Student: The target is an acyl-CoA thioesterase from the Terrabacteria group: MAEPARFYHTLRVRYSEIDGQGIVFNSHYMTYCDVAITEYFRNLGILVVGDDAFEFALVRATLEFKRPARLDELLDVHVAVPRLGNKSFTARFEIYPHEDKRPGSPYLEAEIIYVSYCVEEGRAIPVPDRVRERIERYERTGI

The starting antibody Fv, numbered sequentially along each chain, is: VH: QVQLQESGPGLVKPSETLSLTCSISGVSVLFYEQSWIRQSPGKGLEWIGYILGRGVTDYNPSLKSRLTISVDTSKNQFSLKITSVTAADTAVYYCASNSGEGGSAFDYWGQGTPVTVSS VL: EIVLTQSPATLSVSPGGRASLSCRASQSVGSRLSWYQQKPGQAPRLVIYGASKRATDISPRFSGSRSGTDFNLTISRMQSGDFAVYFCQQSSSNLLTFGQGTKLEIK

Backbone model:
Amino acid sequence: MAEPARFYHTLRVRYSEIDGQGIVFNSHYMTYCDVAITEYFRNLGILVVGDDAFEFALVRATLEFKRPARLDELLDVHVAVPRLGNKSFTARFEIYPHEDKRPGSPYLEAEIIYVSYCVEEGRAIPVPDRVRERIERYERTGI
Amino acid sequence: QVQLQESGPGLVKPSETLSLTCSISGVSVLFYEQSWIRQSPGKGLEWIGYILGRGVTDYNPSLKSRLTISVDTSKNQFSLKITSVTAADTAVYYCASNSGEGGSAFDYWGQGTPVTVSS
Amino acid sequence: EIVLTQSPATLSVSPGGRASLSCRASQSVGSRLSWYQQKPGQAPRLVIYGASKRATDISPRFSGSRSGTDFNLTISRMQSGDFAVYFCQQSSSNLLTFGQGTKLEIK
Repeated sequence: MAEPARFYHTLRVRYSEIDGQGIVFNSHYMTYCDVAITEYFRNLGILVVGDDAFEFALVRATLEFKRPARLDELLDVHVAVPRLGNKSFTARFEIYPHEDKRPGSPYLEAEIIYVSYCVEEGRAIPVPDRVRERIERYERTGI
Repeated sequence: QVQLQESGPGLVKPSETLSLTCSISGVSVLFYEQSWIRQSPGKGLEWIGYILGRGVTDYNPSLKSRLTISVDTSKNQFSLKITSVTAADTAVYYCASNSGEGGSAFDYWGQGTPVTVSS
Repeated sequence: EIVLTQSPATLSVSPGGRASLSCRASQSVGSRLSWYQQKPGQAPRLVIYGASKRATDISPRFSGSRSGTDFNLTISRMQSGDFAVYFCQQSSSNLLTFGQGTKLEIK
């Protein structure tokens, strides 16, 4: 069994995220991943909003719903970036209950492909050197 | 193991459309940045363009008006079309992938397929 | 467009010798510079990426270096399989470009 990625962000399931069956509605897991990737970059000193923000867009997401999360649970959303292309990067997400990361297995596993994007030019661009270098260092060393 | 293989006609008449296909095995065509690159004695290696996923593309500006790169997920292939070809399009055409596991370089290449534009 | 100028065009080296190939970028590309080896009738093969990192299964006899916009590929203890054409390639801009190549031939 592979160990969870070293980076994680903790969030609490809110009432508005619950569907008619009393569990998290599937679409909200995408929001949890989005929150977590934002915090992943913030941890590396990379802003995702503002004038100096790293701009990226989602190209493809694959989600495997393993078991449901429910109201008021505290979730750890683990994030790693196993692949960095020229103009794209792939993030892997695993969502666990905060207090039980084995053998209960994750609530969700996801793999999301993002493209480095320039809004002004309306097209994909190479991942900026600063972003690439910080991701590569963090994935290798944890710092 | 990831492998790429080009296929298509080796001879194309001037003003017609060059059409090539790259078949990929060992990984989904959707996962890597997929490029076409050509090589000719006059211009050496020239990057043509790329596709990521189902339609994120970018093209060499010198060829952009004549290019289409597309993907066929059911066949795990991506393709190149260049319209209105001339003798200047005579080259060996390669498909190549950037997996992202070895930086921003092309770490997988097809064998190359020669294309001649001649009447 | 970022122009990569390789020198020399042809380099003659005795077997067992040492080769040093140069690639100069017309503007900064950071470390987004790769080197490829191409033998006659074959596709290019990645040997160096990120200016200095060896690709999978590449001998430690190959090394890459960067000084500003100047990049070098060094091959020590030249073997018969190392005589080929070598290309540098930048991936810093949206338009990817290659150098014209350096032919490394037996002296």

Tutor: All structures and binding effects here are computed predictions, and none is a laboratory measurement.

Student: The first mutant is heavy N98T, in CDR-H3, where the asparagine only grazes target G85 and N86. What happens?

Tutor: Predicted binding is about the same, so the starting design remains the running best. Threonine packs against target G85, and heavy F31 settles against target R83 and E111, but light K53 loses its salt bridge with target E136. The gains and the loss may cancel.

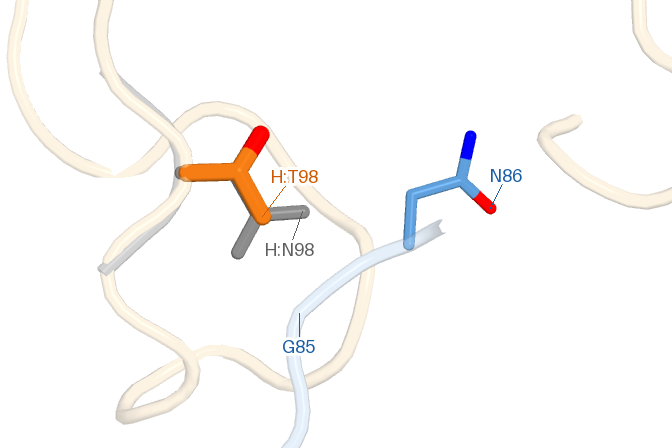
Heavy N98T near target G85 and N86, with the old side chain gray, the new one orange and target residues blue. In every panel, a dashed line is a polar contact in that particular model; the discussion ignores those that don't recur across predictions.

Student: What about heavy G100Y/light R32Q? The CDR-H3 glycine makes a backbone hydrogen bond with target L84. The CDR-L1 arginine hydrogen-bonds to target N86 and the V127 backbone, forms a salt bridge with D129 and lies against the like-charged R132.

Tutor: This mutant is predicted to bind far worse. It has no reliable placement on the target, so there are no new contacts to read. Either adding bulk to the loop or removing the positive charge could be responsible.

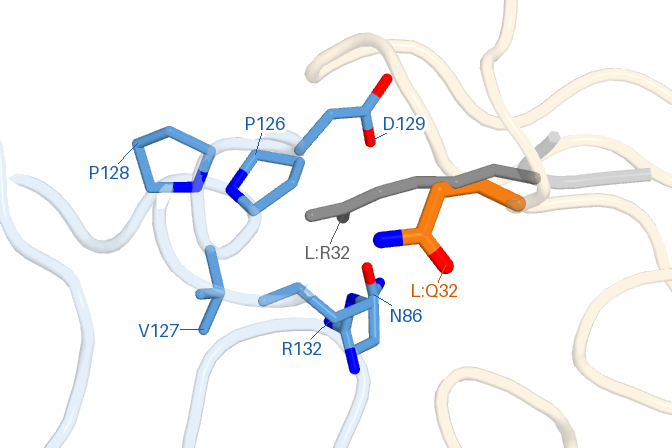
Light R32Q with target N86, P126, V127, P128, D129 and R132.

Student: Heavy S104, also in CDR-H3, rests against target N86. How does S104E fare?

Tutor: It is predicted to improve binding and becomes the running best. Glutamate keeps the N86 contact and reaches target R132 to form a salt bridge, though heavy E33 stops packing on target G85. The likely benefit is a negative partner for an arginine that serine was too short to engage.

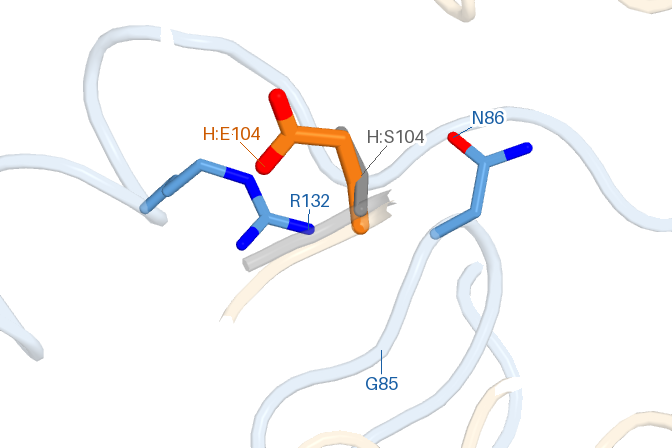
Heavy S104E with target G85, N86 and R132.

Student: With that carried forward, suppose heavy G100L replaces the glycine whose backbone bonds to target L84.

Tutor: The prediction is for far worse binding. Leucine packs on target R83, but the backbone hydrogen bond is gone. Glycine needs little room and allows backbone angles that other residues resist, and the loop may depend on either property.

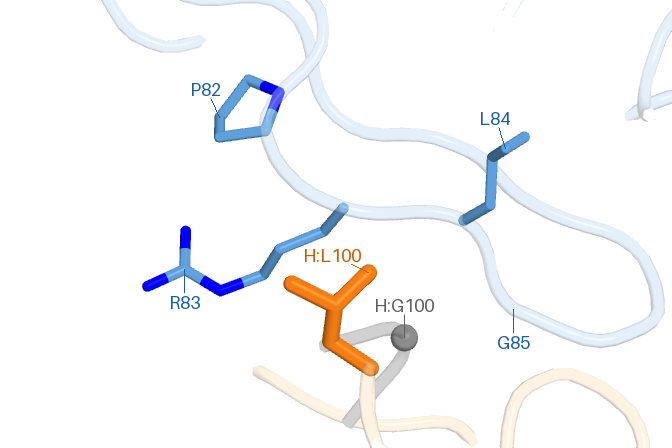
Heavy G100L with target P82, R83, L84 and G85.

Student: Next door, heavy S99 just brushes target R83. Does S99Q matter?

Tutor: It leaves predicted binding about level and is not kept. Glutamine makes little more of R83 than serine does. Elsewhere, light S91 gains a backbone hydrogen bond to target N86, while the heavy G100 bond to target L84 and the heavy D58 salt bridge with target K87 disappear. The contacts seem to reshuffle without net benefit.

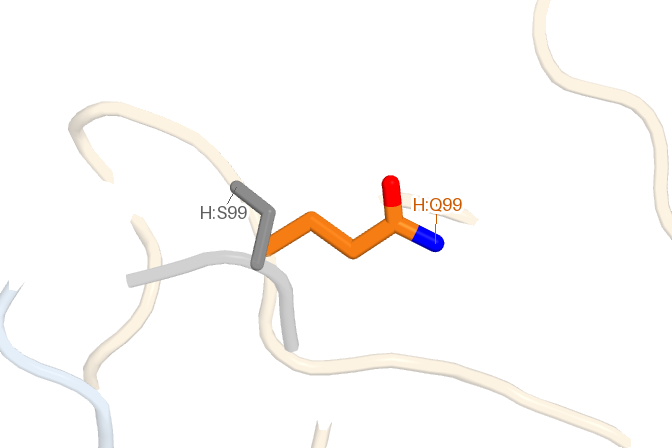
Heavy S99Q, with no target residue near enough to be drawn.

Student: Heavy G103, in the same loop, has only faint contact with target L84, G85 and R132. What does G103I do?

Tutor: The swap is predicted to impair binding severely. Isoleucine still only skims L84 and G85, so the contacts do not explain the drop. A bulky, branched side chain may disturb the shape of CDR-H3.

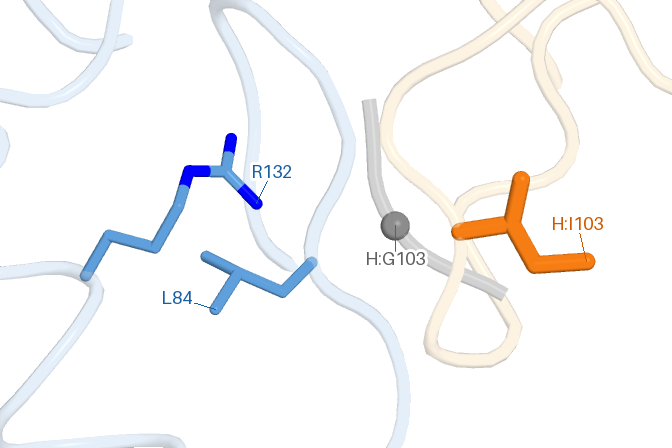
Heavy G103I with target L84 and R132.

Student: In CDR-L3, light S93 sits at the fringe of target P126. How about S93G?

Tutor: It is predicted to bind about as well, and the running best stands. Glycine is just as marginal to P126, which suggests that the serine side chain contributes little.

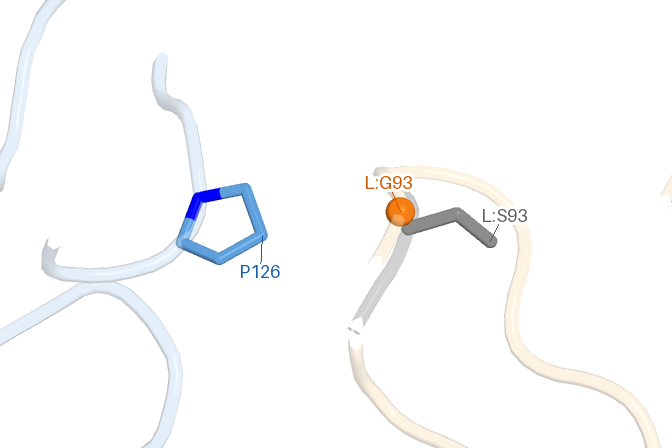
Light S93G with target P126.

Student: Light N94 packs against target R123 and hydrogen-bonds to the backbone of target A124. What comes of N94D?

Tutor: That mutant is predicted to bind worse. Aspartate gains a salt bridge with R123 and a backbone hydrogen bond to target K87, but it loses the A124 bond and sits near the negative target E121. Asparagine's amide can donate a hydrogen bond, whereas a carboxylate cannot. That loss and the repulsion probably outweigh the new charge pair.

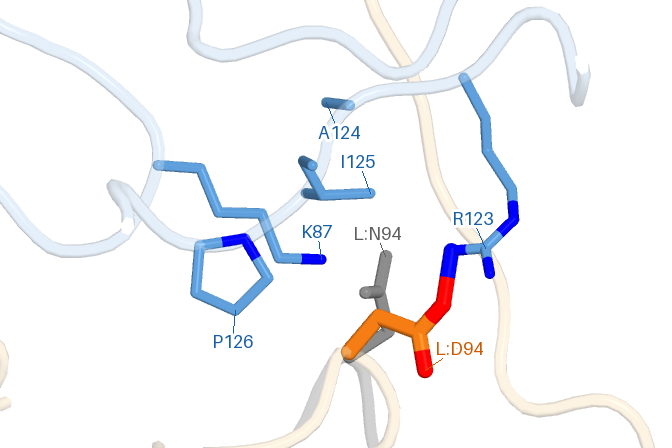
Light N94D with target K87, R123, A124, I125 and P126.

Student: What if heavy G100F puts an aromatic ring on the glycine that bonds to the target L84 backbone?

Tutor: Far worse binding is predicted, and no dependable arrangement of the complex emerges. As with leucine, the position seems unable to accommodate a large side chain. It also suggests that the tyrosine could have sunk the earlier double swap by itself.

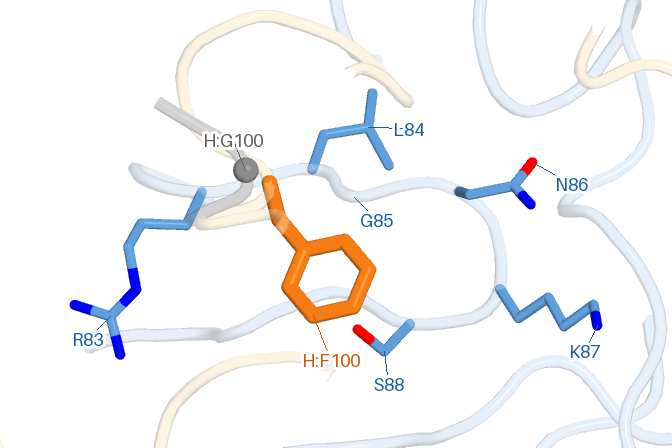
Heavy G100F laid onto the earlier design's pose, with target R83, L84, G85, N86, K87 and S88.

Student: Light S92 is another CDR-L3 serine that hardly reaches target P126. And S92A?

Tutor: Predicted binding is essentially unchanged, so the swap is left behind. Alanine has the same slight contact, and the hydroxyl appears dispensable.

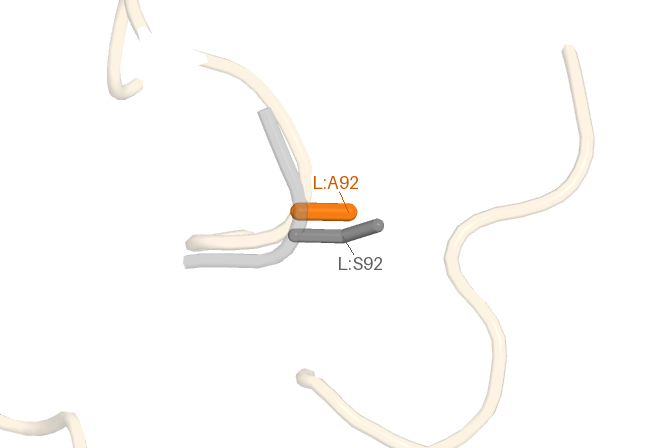
Light S92A, with no target residue within drawing range.

Student: Now take heavy G100I/E101S. The glycine has its backbone bond with target L84, and the glutamate lies against target R83.

Tutor: Together they are predicted to impair binding greatly, leaving the Fv without a trustworthy pose. Isoleucine fits the pattern of bulky residues faring badly at heavy position 100, but the cost of E101S cannot be separated out.

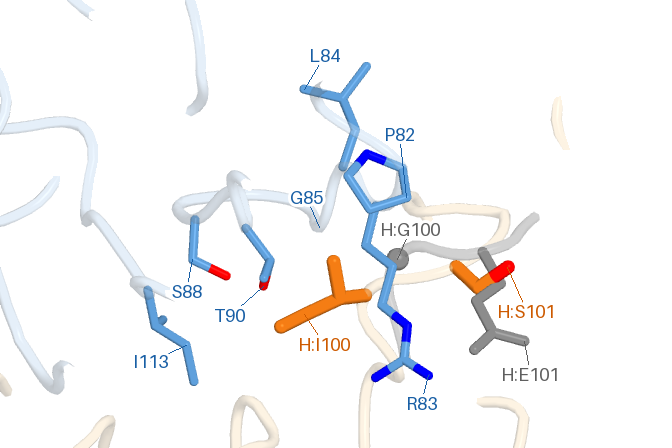
Heavy G100I/E101S with target P82, R83, L84, G85, S88, T90 and I113.

Student: How does heavy F31S/N98T do? F31, in CDR-H1, lightly touches target R60, R83 and I113, while N98 grazes target G85 and N86.

Tutor: The pair is predicted to bind better and joins S104E in the running best. S31 makes a backbone hydrogen bond to target R83 and T98 packs on target G85, although heavy G100 loses its bond with target L84. Removing an underused ring may let CDR-H1 approach R83. N98T alone makes no clear difference in the starting design, which hints at F31S, but that swap is never tested alone and the two may cooperate.

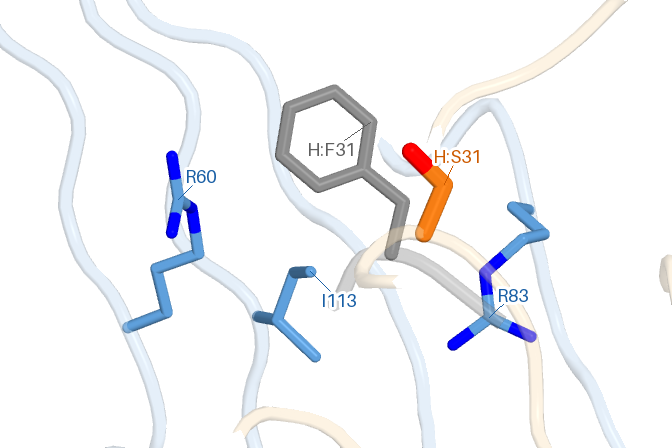
Heavy F31S with target R60, R83 and I113.

Student: Light S91, in CDR-L3, makes only glancing contact with target N86 and P126. What is the effect of S91L?

Tutor: It is predicted to impair binding. L91 gains a backbone hydrogen bond to N86, but light R32 loses its own bond to that residue. The larger side chain may crowd the polar contacts around N86.

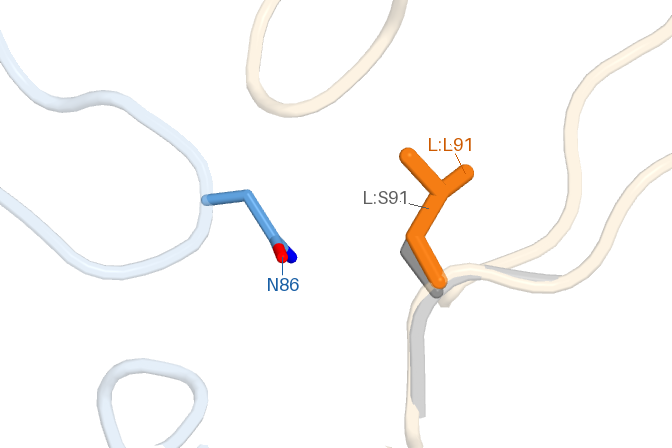
Light S91L with target N86.

Student: In the running best, heavy G100 now just skirts target R83, L84 and G85. What happens with G100P?

Tutor: Binding is predicted to be worse. Proline packs on R83, but heavy T98 comes away from G85, and light R32 loses its hydrogen bonds to target N86 and V127 while moving against R132. A rigid residue may reshape the loop and shift its neighbors. Since the L84 bond is already absent, glycine's value probably lies in its size and flexibility.

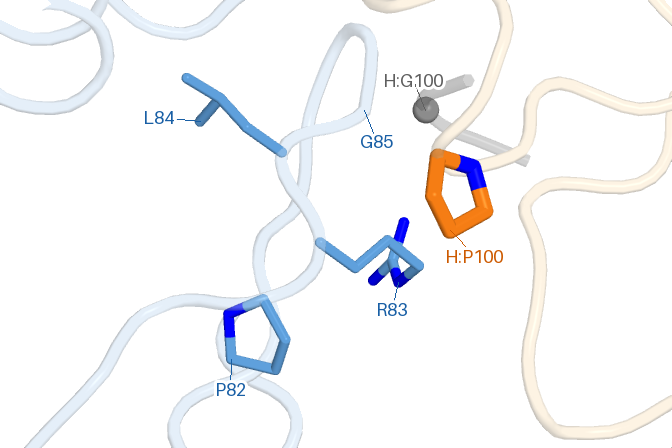
Heavy G100P with target P82, R83, L84 and G85.

Student: In CDR-H2, heavy Y50 lies against target K87. What does dropping its hydroxyl with Y50F do?

Tutor: This mutant is predicted to bind better, making it the running best. Phenylalanine keeps the K87 contact and adds target A124, and light N94 makes a backbone hydrogen bond to K87. The hydroxyl has no evident bonding partner on the target, so a plain ring may sit more comfortably against the lysine's hydrocarbon stem and the alanine.

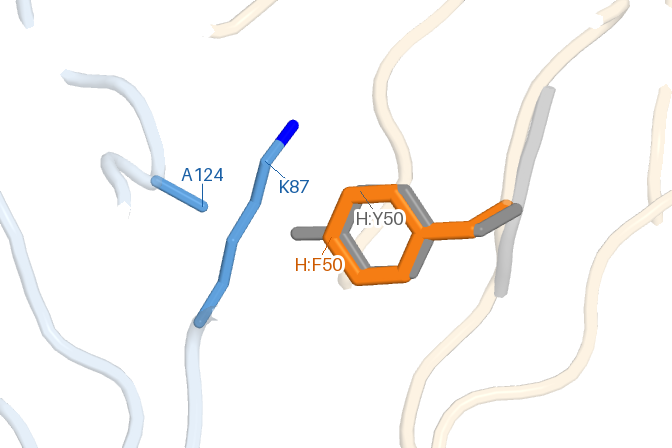
Heavy Y50F with target K87 and A124.

Student: What about heavy S31T/light S91K? Heavy S31 has the backbone hydrogen bond to target R83, and light S91 is only just in reach of target N86 and P126.

Tutor: The combination is predicted to bind worse. T31 loses that bond and merely brushes target R83 and I113. K91 packs on N86, while light N94 loses its backbone bond to target K87. Both positions may prefer a small side chain, consistent with S91L, but neither swap can be singled out.

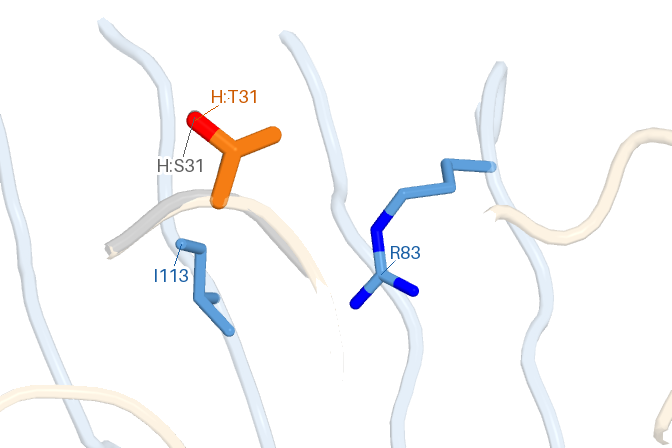
Heavy S31T with target R83 and I113.

Student: Heavy E33, in CDR-H1, packs against target N86, K87 and S88, hydrogen-bonding to their backbone and to the S88 side chain. How does E33N fare?

Tutor: It is predicted to bind far worse, and no credible pose is found. Glutamate's carboxylate is well suited to accepting hydrogen bonds from a run of backbone NH groups. The shorter, neutral asparagine probably cannot reproduce that anchor.

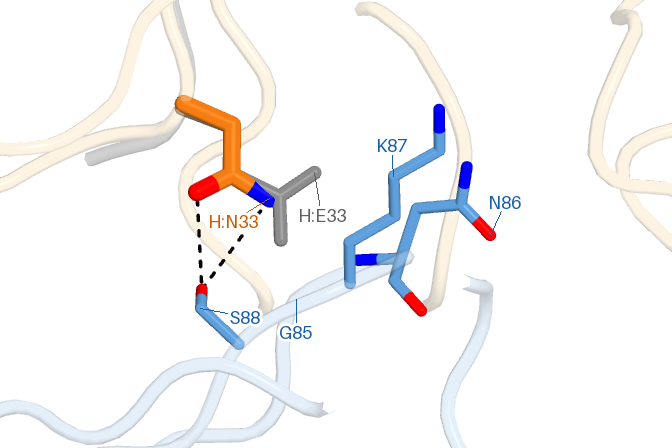
Heavy E33N with target G85, N86, K87 and S88.

Student: Which design comes out best overall?

Tutor: The one carrying heavy F31S/Y50F/N98T/S104E, with the light chain unchanged. It has a confidently modelled interface and is predicted to bind far better than the start. Its sequence is: VH: QVQLQESGPGLVKPSETLSLTCSISGVSVLSYEQSWIRQSPGKGLEWIGFILGRGVTDYNPSLKSRLTISVDTSKNQFSLKITSVTAADTAVYYCASTSGEGGEAFDYWGQGTPVTVSS VL: EIVLTQSPATLSVSPGGRASLSCRASQSVGSRLSWYQQKPGQAPRLVIYGASKRATDISPRFSGSRSGTDFNLTISRMQSGDFAVYFCQQSSSNLLTFGQGTKLEIK

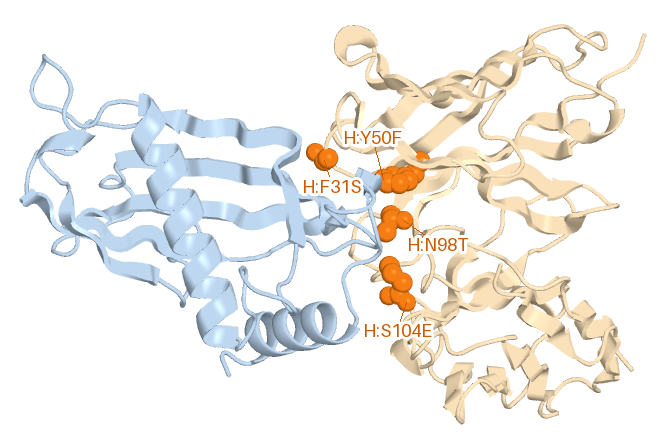
The whole final complex, with the target pale blue, the binder pale orange and the side chains that differ from the start as orange spheres.

Student: So what does this target want from a binder?

Tutor: The predictions favor a close grip on the target stretch from R83 to S88. Glutamate at heavy 33 anchors it, supported by serine at heavy 31 and threonine at heavy 98, which arrive as a pair. Phenylalanine at heavy 50 covers target K87 and A124, and asparagine at light 94 bonds to the A124 backbone. Heavy L52 and V56 supply nonpolar packing around target V59, though neither is varied.

Complementary charges surround this core: heavy D58 meets target K87 and R123, light R32 meets target D129, and light K53 meets target E136. Glutamate is favored at heavy 104, although its salt bridge with target R132 is not seen in the final model, where it packs on target N86.

The predictions argue against replacing the glycines at heavy 100 and 103 with bulky or rigid residues, enlarging light 91, trading heavy E33 for a shorter neutral residue, or making light 94 acidic. Heavy 99 and light 92 and 93 tolerate the swaps tried but gain nothing from them.